Editing a minibinder against a Pigmentiphaga glyoxalase superfamily protein

The target was a glyoxalase/bleomycin resistance protein/dioxygenase superfamily protein from Pigmentiphaga.

Target sequence: MYKVRGRRMHSVHMTRHIPTMAQPLLGKLRHISLSVKDIEETARFYEQAFGMFRVRQSSVAVMMSDGVVSLAIISSTKNPNAEEREGLHHMGFLIGEMEDAAERVLGAGAEYHGQINGVGKGPATERKYRDPNGVVFDIVTREHAERVWCLPQIV

Starting binder sequence: SKKLLKKFEKEMDKLEDLQEEYKDEGLFFKSSQGVFYDPNSKNPKQIKIAKQIDKVYDLLFKLKDNGDSKYDDFVEEMFN

All structures and outcomes here are computed predictions, and none has been checked in the lab.

Design 1. The edits were P to W at position 39 and N to D at position 80, both in binder loops. P39 had rested on target R56 and Q57, while N80 only grazed target N117. The design scored far below the parent sequence and had no reliable binding pose. A bulky ring replacing proline and an added charge were both possible causes.

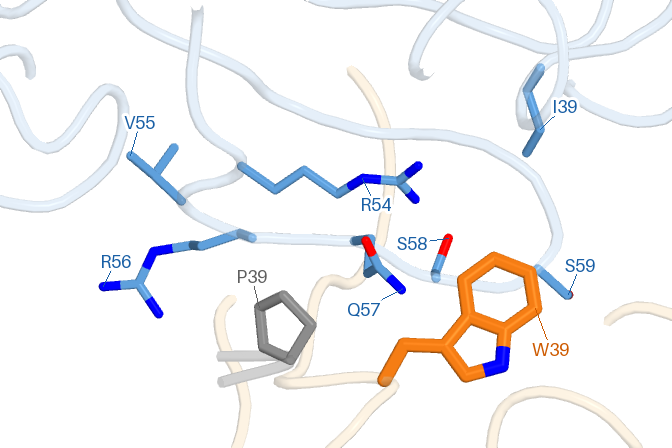
P to W at position 39 near target V55, R56 and Q57, with the old side chain gray, the new one orange and target residues blue. Dashes in these pictures mark polar contacts in a single prediction; a bond that most other predictions lack is treated as absent in the text.

Design 2. S to E at position 32 changed a loop serine that hydrogen-bonded to target E126 and, through its backbone, to N81. It scored level with the parent. The glutamate kept the backbone bond, touched target I116 and formed a salt bridge with K128, but nearby E126 and D138 probably repelled it enough to cancel the gain.

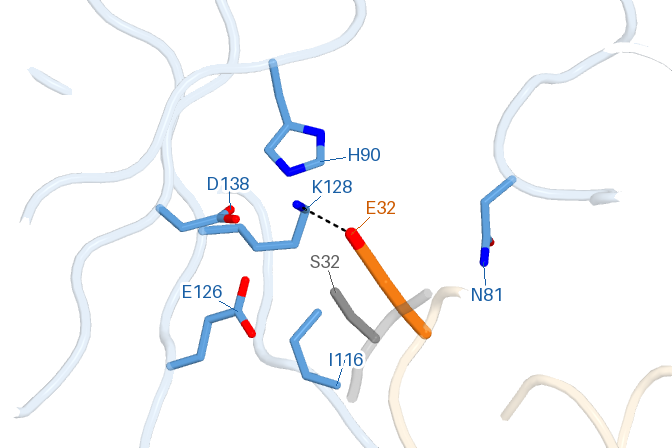
S to E at position 32, with target N81, E126, K128 and D138.

Design 3. Y to V at position 37 replaced a loop tyrosine that lay against target Q57 and S58 and shared a backbone hydrogen bond with Q57. This one underperformed the parent in silico. Valine kept the bond but seemed too short for the packing, and binder N40 lost its hydrogen bond to the target R54 backbone.

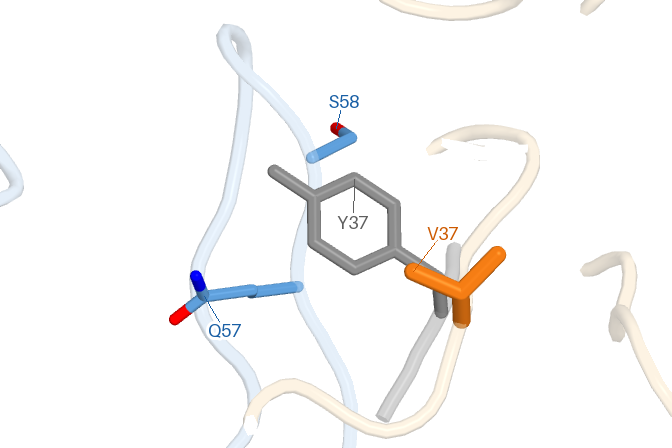
Y to V at position 37, with target Q57 and S58.

Design 4. Y to F at position 37 removed just the hydroxyl from the ring on target Q57 and S58. The design scored far below the parent, with no dependable pose. The contacts did not explain why so small an edit cost more than valine had.

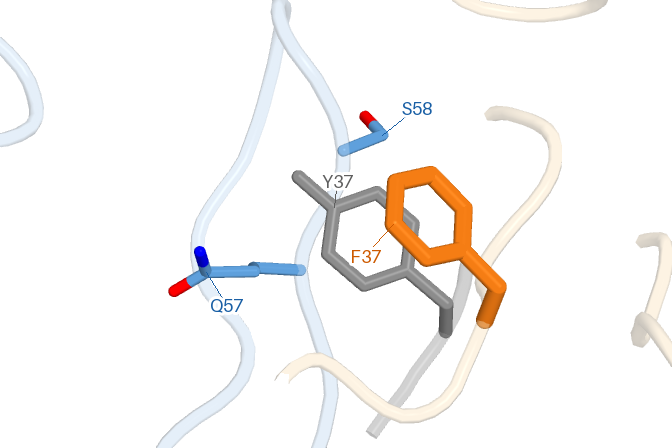
Y to F at position 37, beside target Q57 and S58.

Design 5. Y to H at position 37 put a smaller, polar ring in place of the tyrosine on target Q57 and S58. It scored below the parent. Histidine kept the backbone bond and packing with Q57 and added a hydrogen bond, but missed S58. Tyrosine's particular mix of reach and polarity may have suited this spot best.

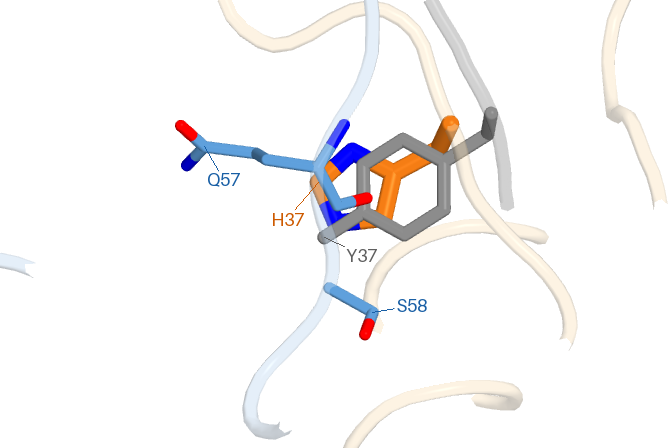
Y to H at position 37, next to target Q57 and S58.

Design 6. K to I at position 64, in the binder's second helix, replaced a lysine that formed a salt bridge with target E84. The design underperformed in silico. Short and uncharged, isoleucine found no lasting contact, and binder F79 came off target V60. The lost charge pair was the likely cost.

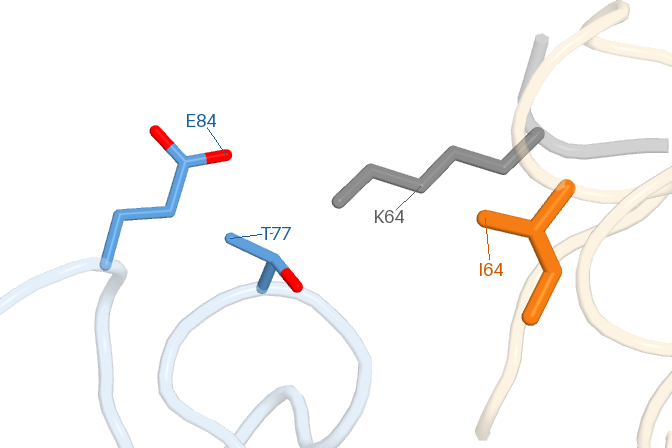
K to I at position 64, with target T77 and E84.

Design 7. Y to V at position 57, also in the second helix, swapped out a ring that covered target S58 and V60. The result scored far below the parent, and no trustworthy pose emerged. Valine probably could not span the gap, and its branched side chain also suits helices poorly.

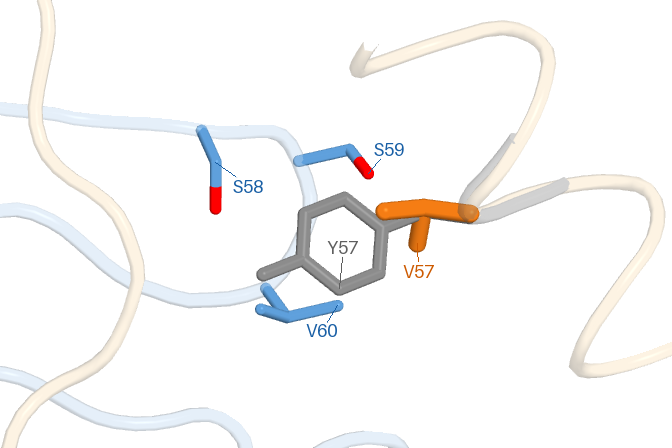
Y to V at position 57, laid onto the parent's pose near target S58, S59 and V60.

Design 8. E to R at position 76 reversed the charge of a third-helix residue with no steady hold on the target. It outperformed the parent by a wide margin in silico and became the new parent sequence. Arginine lay against target G118, while binder V75, S32 and P39 gained contacts with target V119, G120 and V55, respectively. No salt bridge appeared, so the long side chain may have helped by settling the binder against this glycine-rich loop.

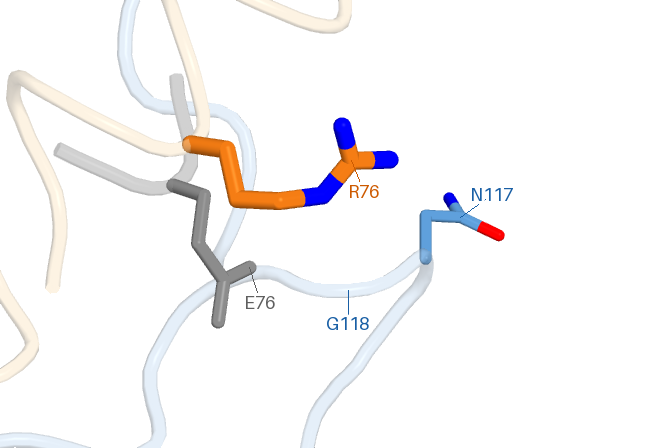
E to R at position 76, with target N117 and G118.

Design 9. D to E at position 58 lengthened a second-helix side chain that only brushed target S59. The design scored on a par with the parent, which was kept. Glutamate made no persistent contact, suggesting that this position contributed little.

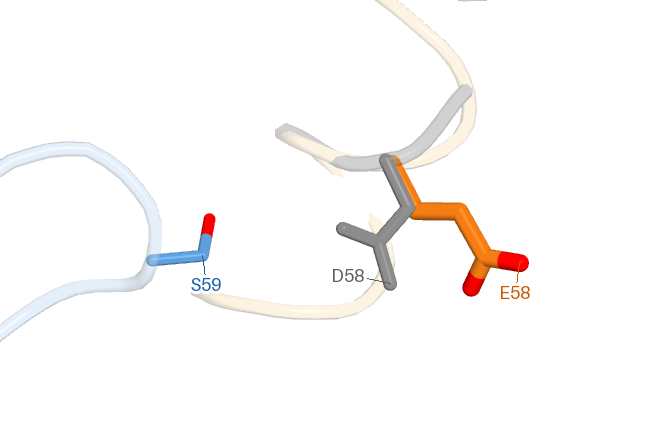
D to E at position 58, near target S59.

Design 10. Two edits fell in the second helix: D to N at position 54 and F to D at position 61. D54 had packed on target S59 and bonded to its backbone, and F61 had leaned on target V60 and K78. The pair scored far below the parent, and the pose shifted. Asparagine still held S59, whereas aspartate touched only K78. Losing the ring's cover over V60 was a plausible cause, though neither edit was isolated here.

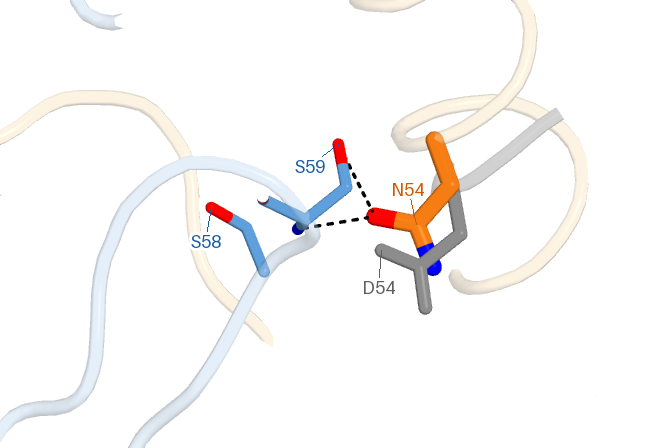
D to N at position 54, with target S58 and S59.

Design 11. The edits were S to L at position 31 and N to L at position 80. Both loop residues had only skimmed the target, S31 around E126 and V148, and N80 around G120 to G122. In silico the design badly underperformed the parent, with no credible pose. Either leucine might have crowded its site, but such faint contacts offered no clear explanation.

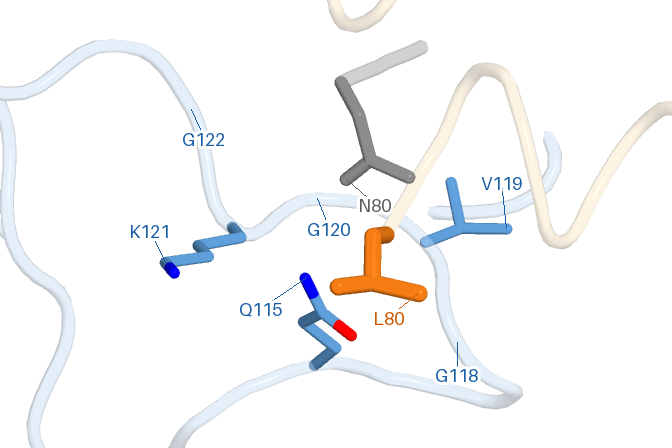
N to L at position 80, laid onto the parent's pose near target Q115 and G118 to G122.

Design 12. Q to E at position 33 charged a loop residue that packed on target N81 and bonded to N79 through its backbone. It scored above the parent and took its place. Glutamate kept the backbone bond, hydrogen-bonded to target H31, S33 and H90, and packed on A72 and I74. A carboxylate accepts hydrogen bonds well, and these partners apparently outweighed the like charge of target E126 nearby.

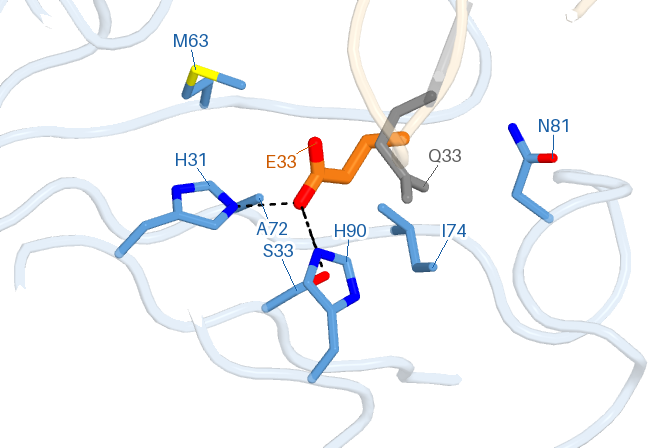
Q to E at position 33, with target H31, S33, A72, I74 and H90.

Design 13. P to T at position 39 replaced the proline lying along target V55, R56 and Q57. The design scored about even with the parent and was not kept. Threonine, which unlike proline has a backbone NH, made a backbone hydrogen bond with V55 and also bonded to Q57. Binder D38 gained a salt bridge with target R56, but lost packing at binder E33 and F36 may have offset these gains.

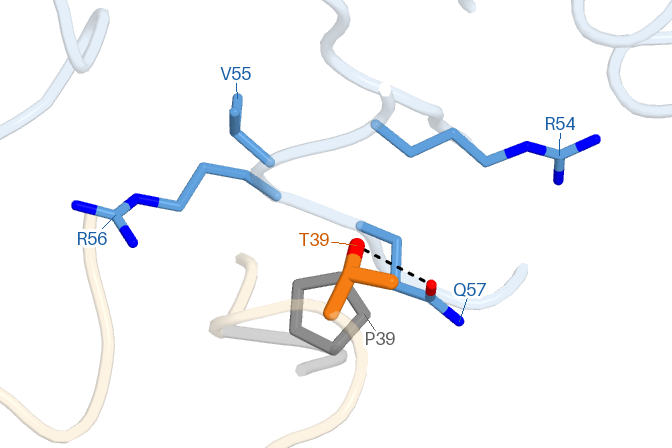
P to T at position 39, with target V55, R56 and Q57.

Design 14. Y to V at position 37 came with D to N at position 54. The tyrosine had packed on target Q57 and S58, and the aspartate had held S59. Together they scored far below the parent. Asparagine stayed on S59, but valine kept only its backbone bond, and binder N40 and E33 lost hydrogen bonds to target R54 and S33, respectively. Design 3 made valine the likelier culprit.

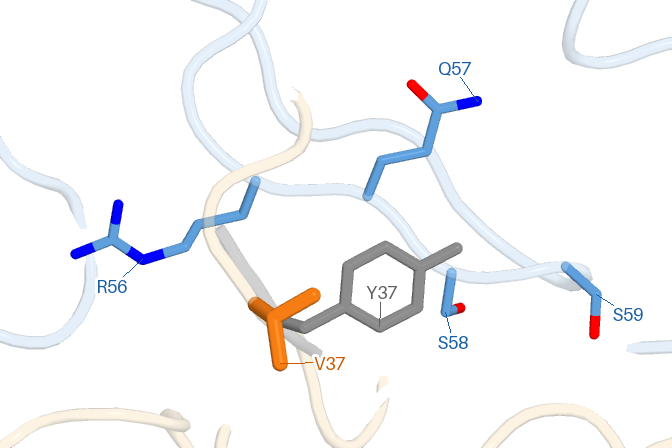
Y to V at position 37, with target R56 through S59.

Design 15. D to N at position 54 was the sole edit, at the residue that packed on target S59 and bonded to its backbone. It matched the parent in silico and was set aside. Asparagine preserved both contacts, so the charge seemed unnecessary. This pointed further toward the partner edits in designs 10 and 14.

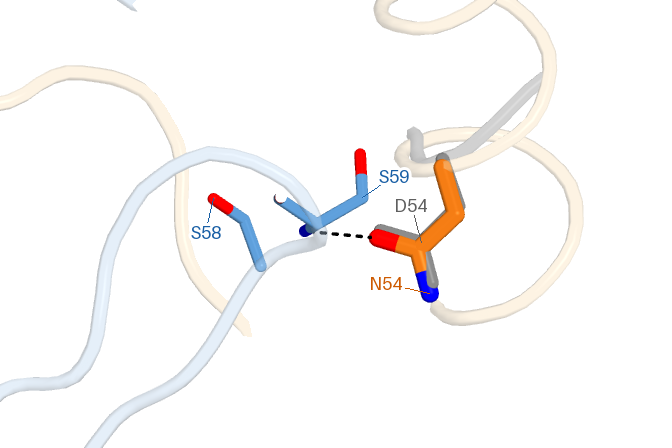
D to N at position 54, beside target S58 and S59.

Design 16. F to L at position 36 accompanied D to N at position 54. The loop phenylalanine had sat against target R56, Q57, A61 and M63, with D54 on target S59. This design outperformed the parent in silico, and both edits were carried forward. Leucine kept all but A61, asparagine held S59, and binder E33 now reached target M63. Since the position 54 edit alone had been neutral, leucine probably deserved the credit, perhaps by leaving more room around M63.

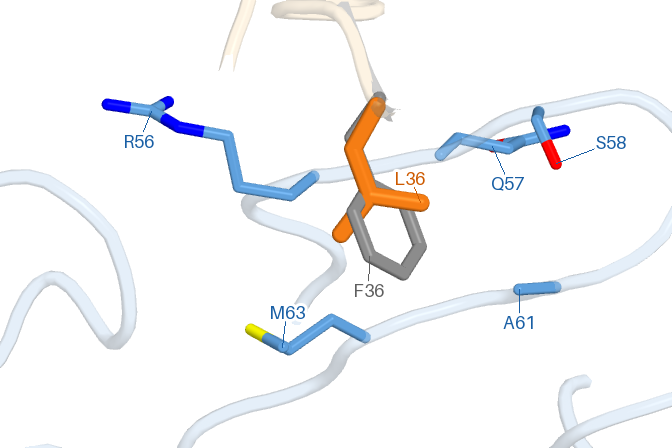
F to L at position 36, with target R56, Q57, A61 and M63.

Design 17. N to D at position 54 restored the original residue where asparagine had been holding target S59. It scored much the same as the parent, so N54 stayed. The contacts were unchanged, supporting leucine as the source of the previous gain.

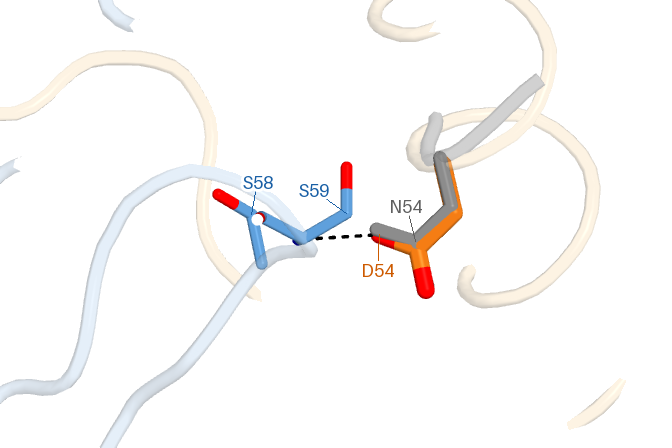
N to D at position 54, near target S58 and S59.

Design 18. Y to V at position 37 was paired with F to D at position 61. Y37 had covered target Q57 and S58, and F61 now rested on target T77 and K78. The design scored level with the parent and was not adopted. Valine kept only its backbone bond, aspartate touched only K78, and binder K64 lost its salt bridge. New contacts from binder D72 and R76 to target P80 may have compensated, but did not fully explain why edits seen in poorer designs were tolerated here.

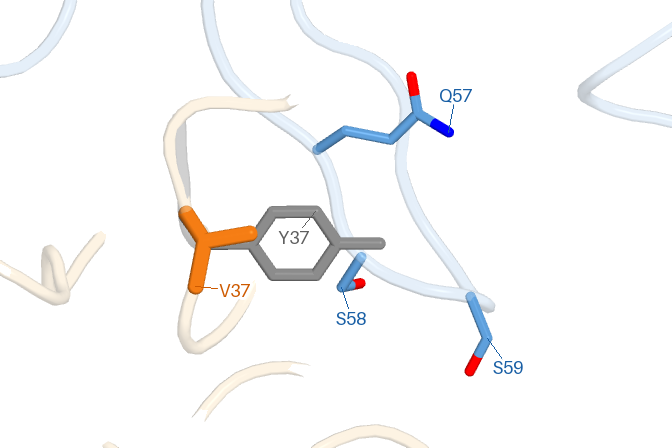
Y to V at position 37, alongside target Q57, S58 and S59.

Design 19. The edits were F to L at position 29, in the binder's loop, and Y to K at position 71, in its third helix. F29 had packed on target R56, R147 and V148, while Y71 scarcely met target P80. The design scored far below the parent and gave no convincing pose. Losing a ring that bridged a target strand and helix was the more obvious suspect, but the lysine could not be ruled out.

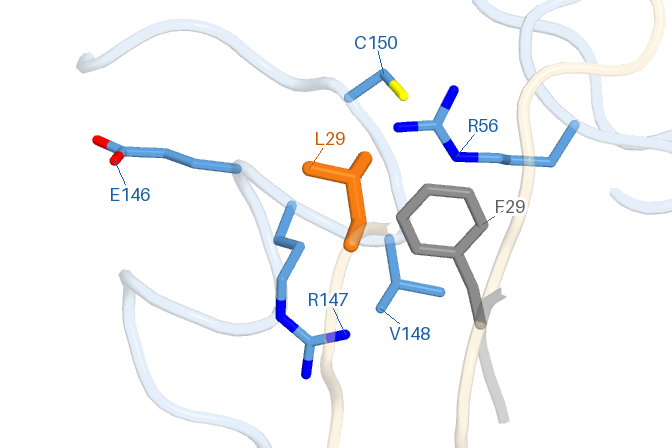
F to L at position 29, laid onto the parent's pose near target R56, R147 and V148.

The best overall was design 16, which scored far above the starting binder and had a confidently predicted interface. It carried Q to E at position 33, F to L at position 36, D to N at position 54 and E to R at position 76.

Final binder sequence: SKKLLKKFEKEMDKLEDLQEEYKDEGLFFKSSEGVLYDPNSKNPKQIKIAKQINKVYDLLFKLKDNGDSKYDDFVREMFN

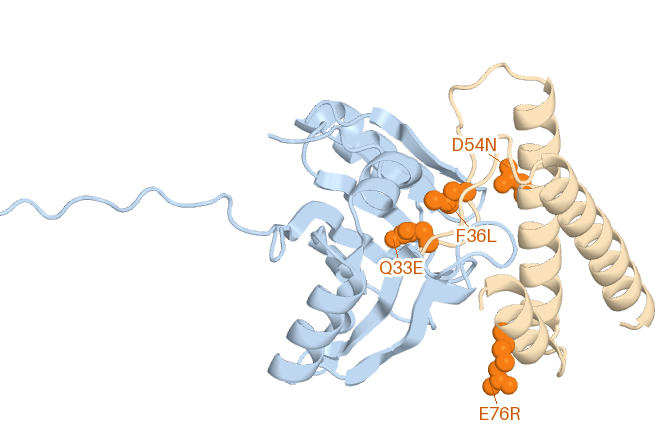
The final complex, with the target pale blue, the binder pale orange and side chains that differ from the start as orange spheres.

For this target, the predictions favored a binder loop with glutamate at position 33 reaching target H31, S33 and H90, and leucine at 36 against target R56, Q57 and M63. Tyrosine was the safest choice at 37, on target Q57 and S58. Phenylalanine at 29 looked worth keeping, though it was never edited alone.

On the binder's helices, they favored tyrosine at 57 over target S58 and V60, and lysine at 64 opposite target E84. Arginine at 76 gave the largest gain, although its contact with target G118 was not evident in the final model. Binder position 54 accepted D or N, 58 accepted D or E, 39 accepted P or T, and 32 accepted S or E.

The edits to avoid were shrinking binder Y57, removing the charge of K64 and replacing Y37, especially with phenylalanine. Valine at 37 and aspartate at 61 were tolerated only together in a later parent, so both remained risky. The paired edits at 39 and 80, and at 31 and 80, also fared poorly, so even positions with faint modelled contacts called for caution.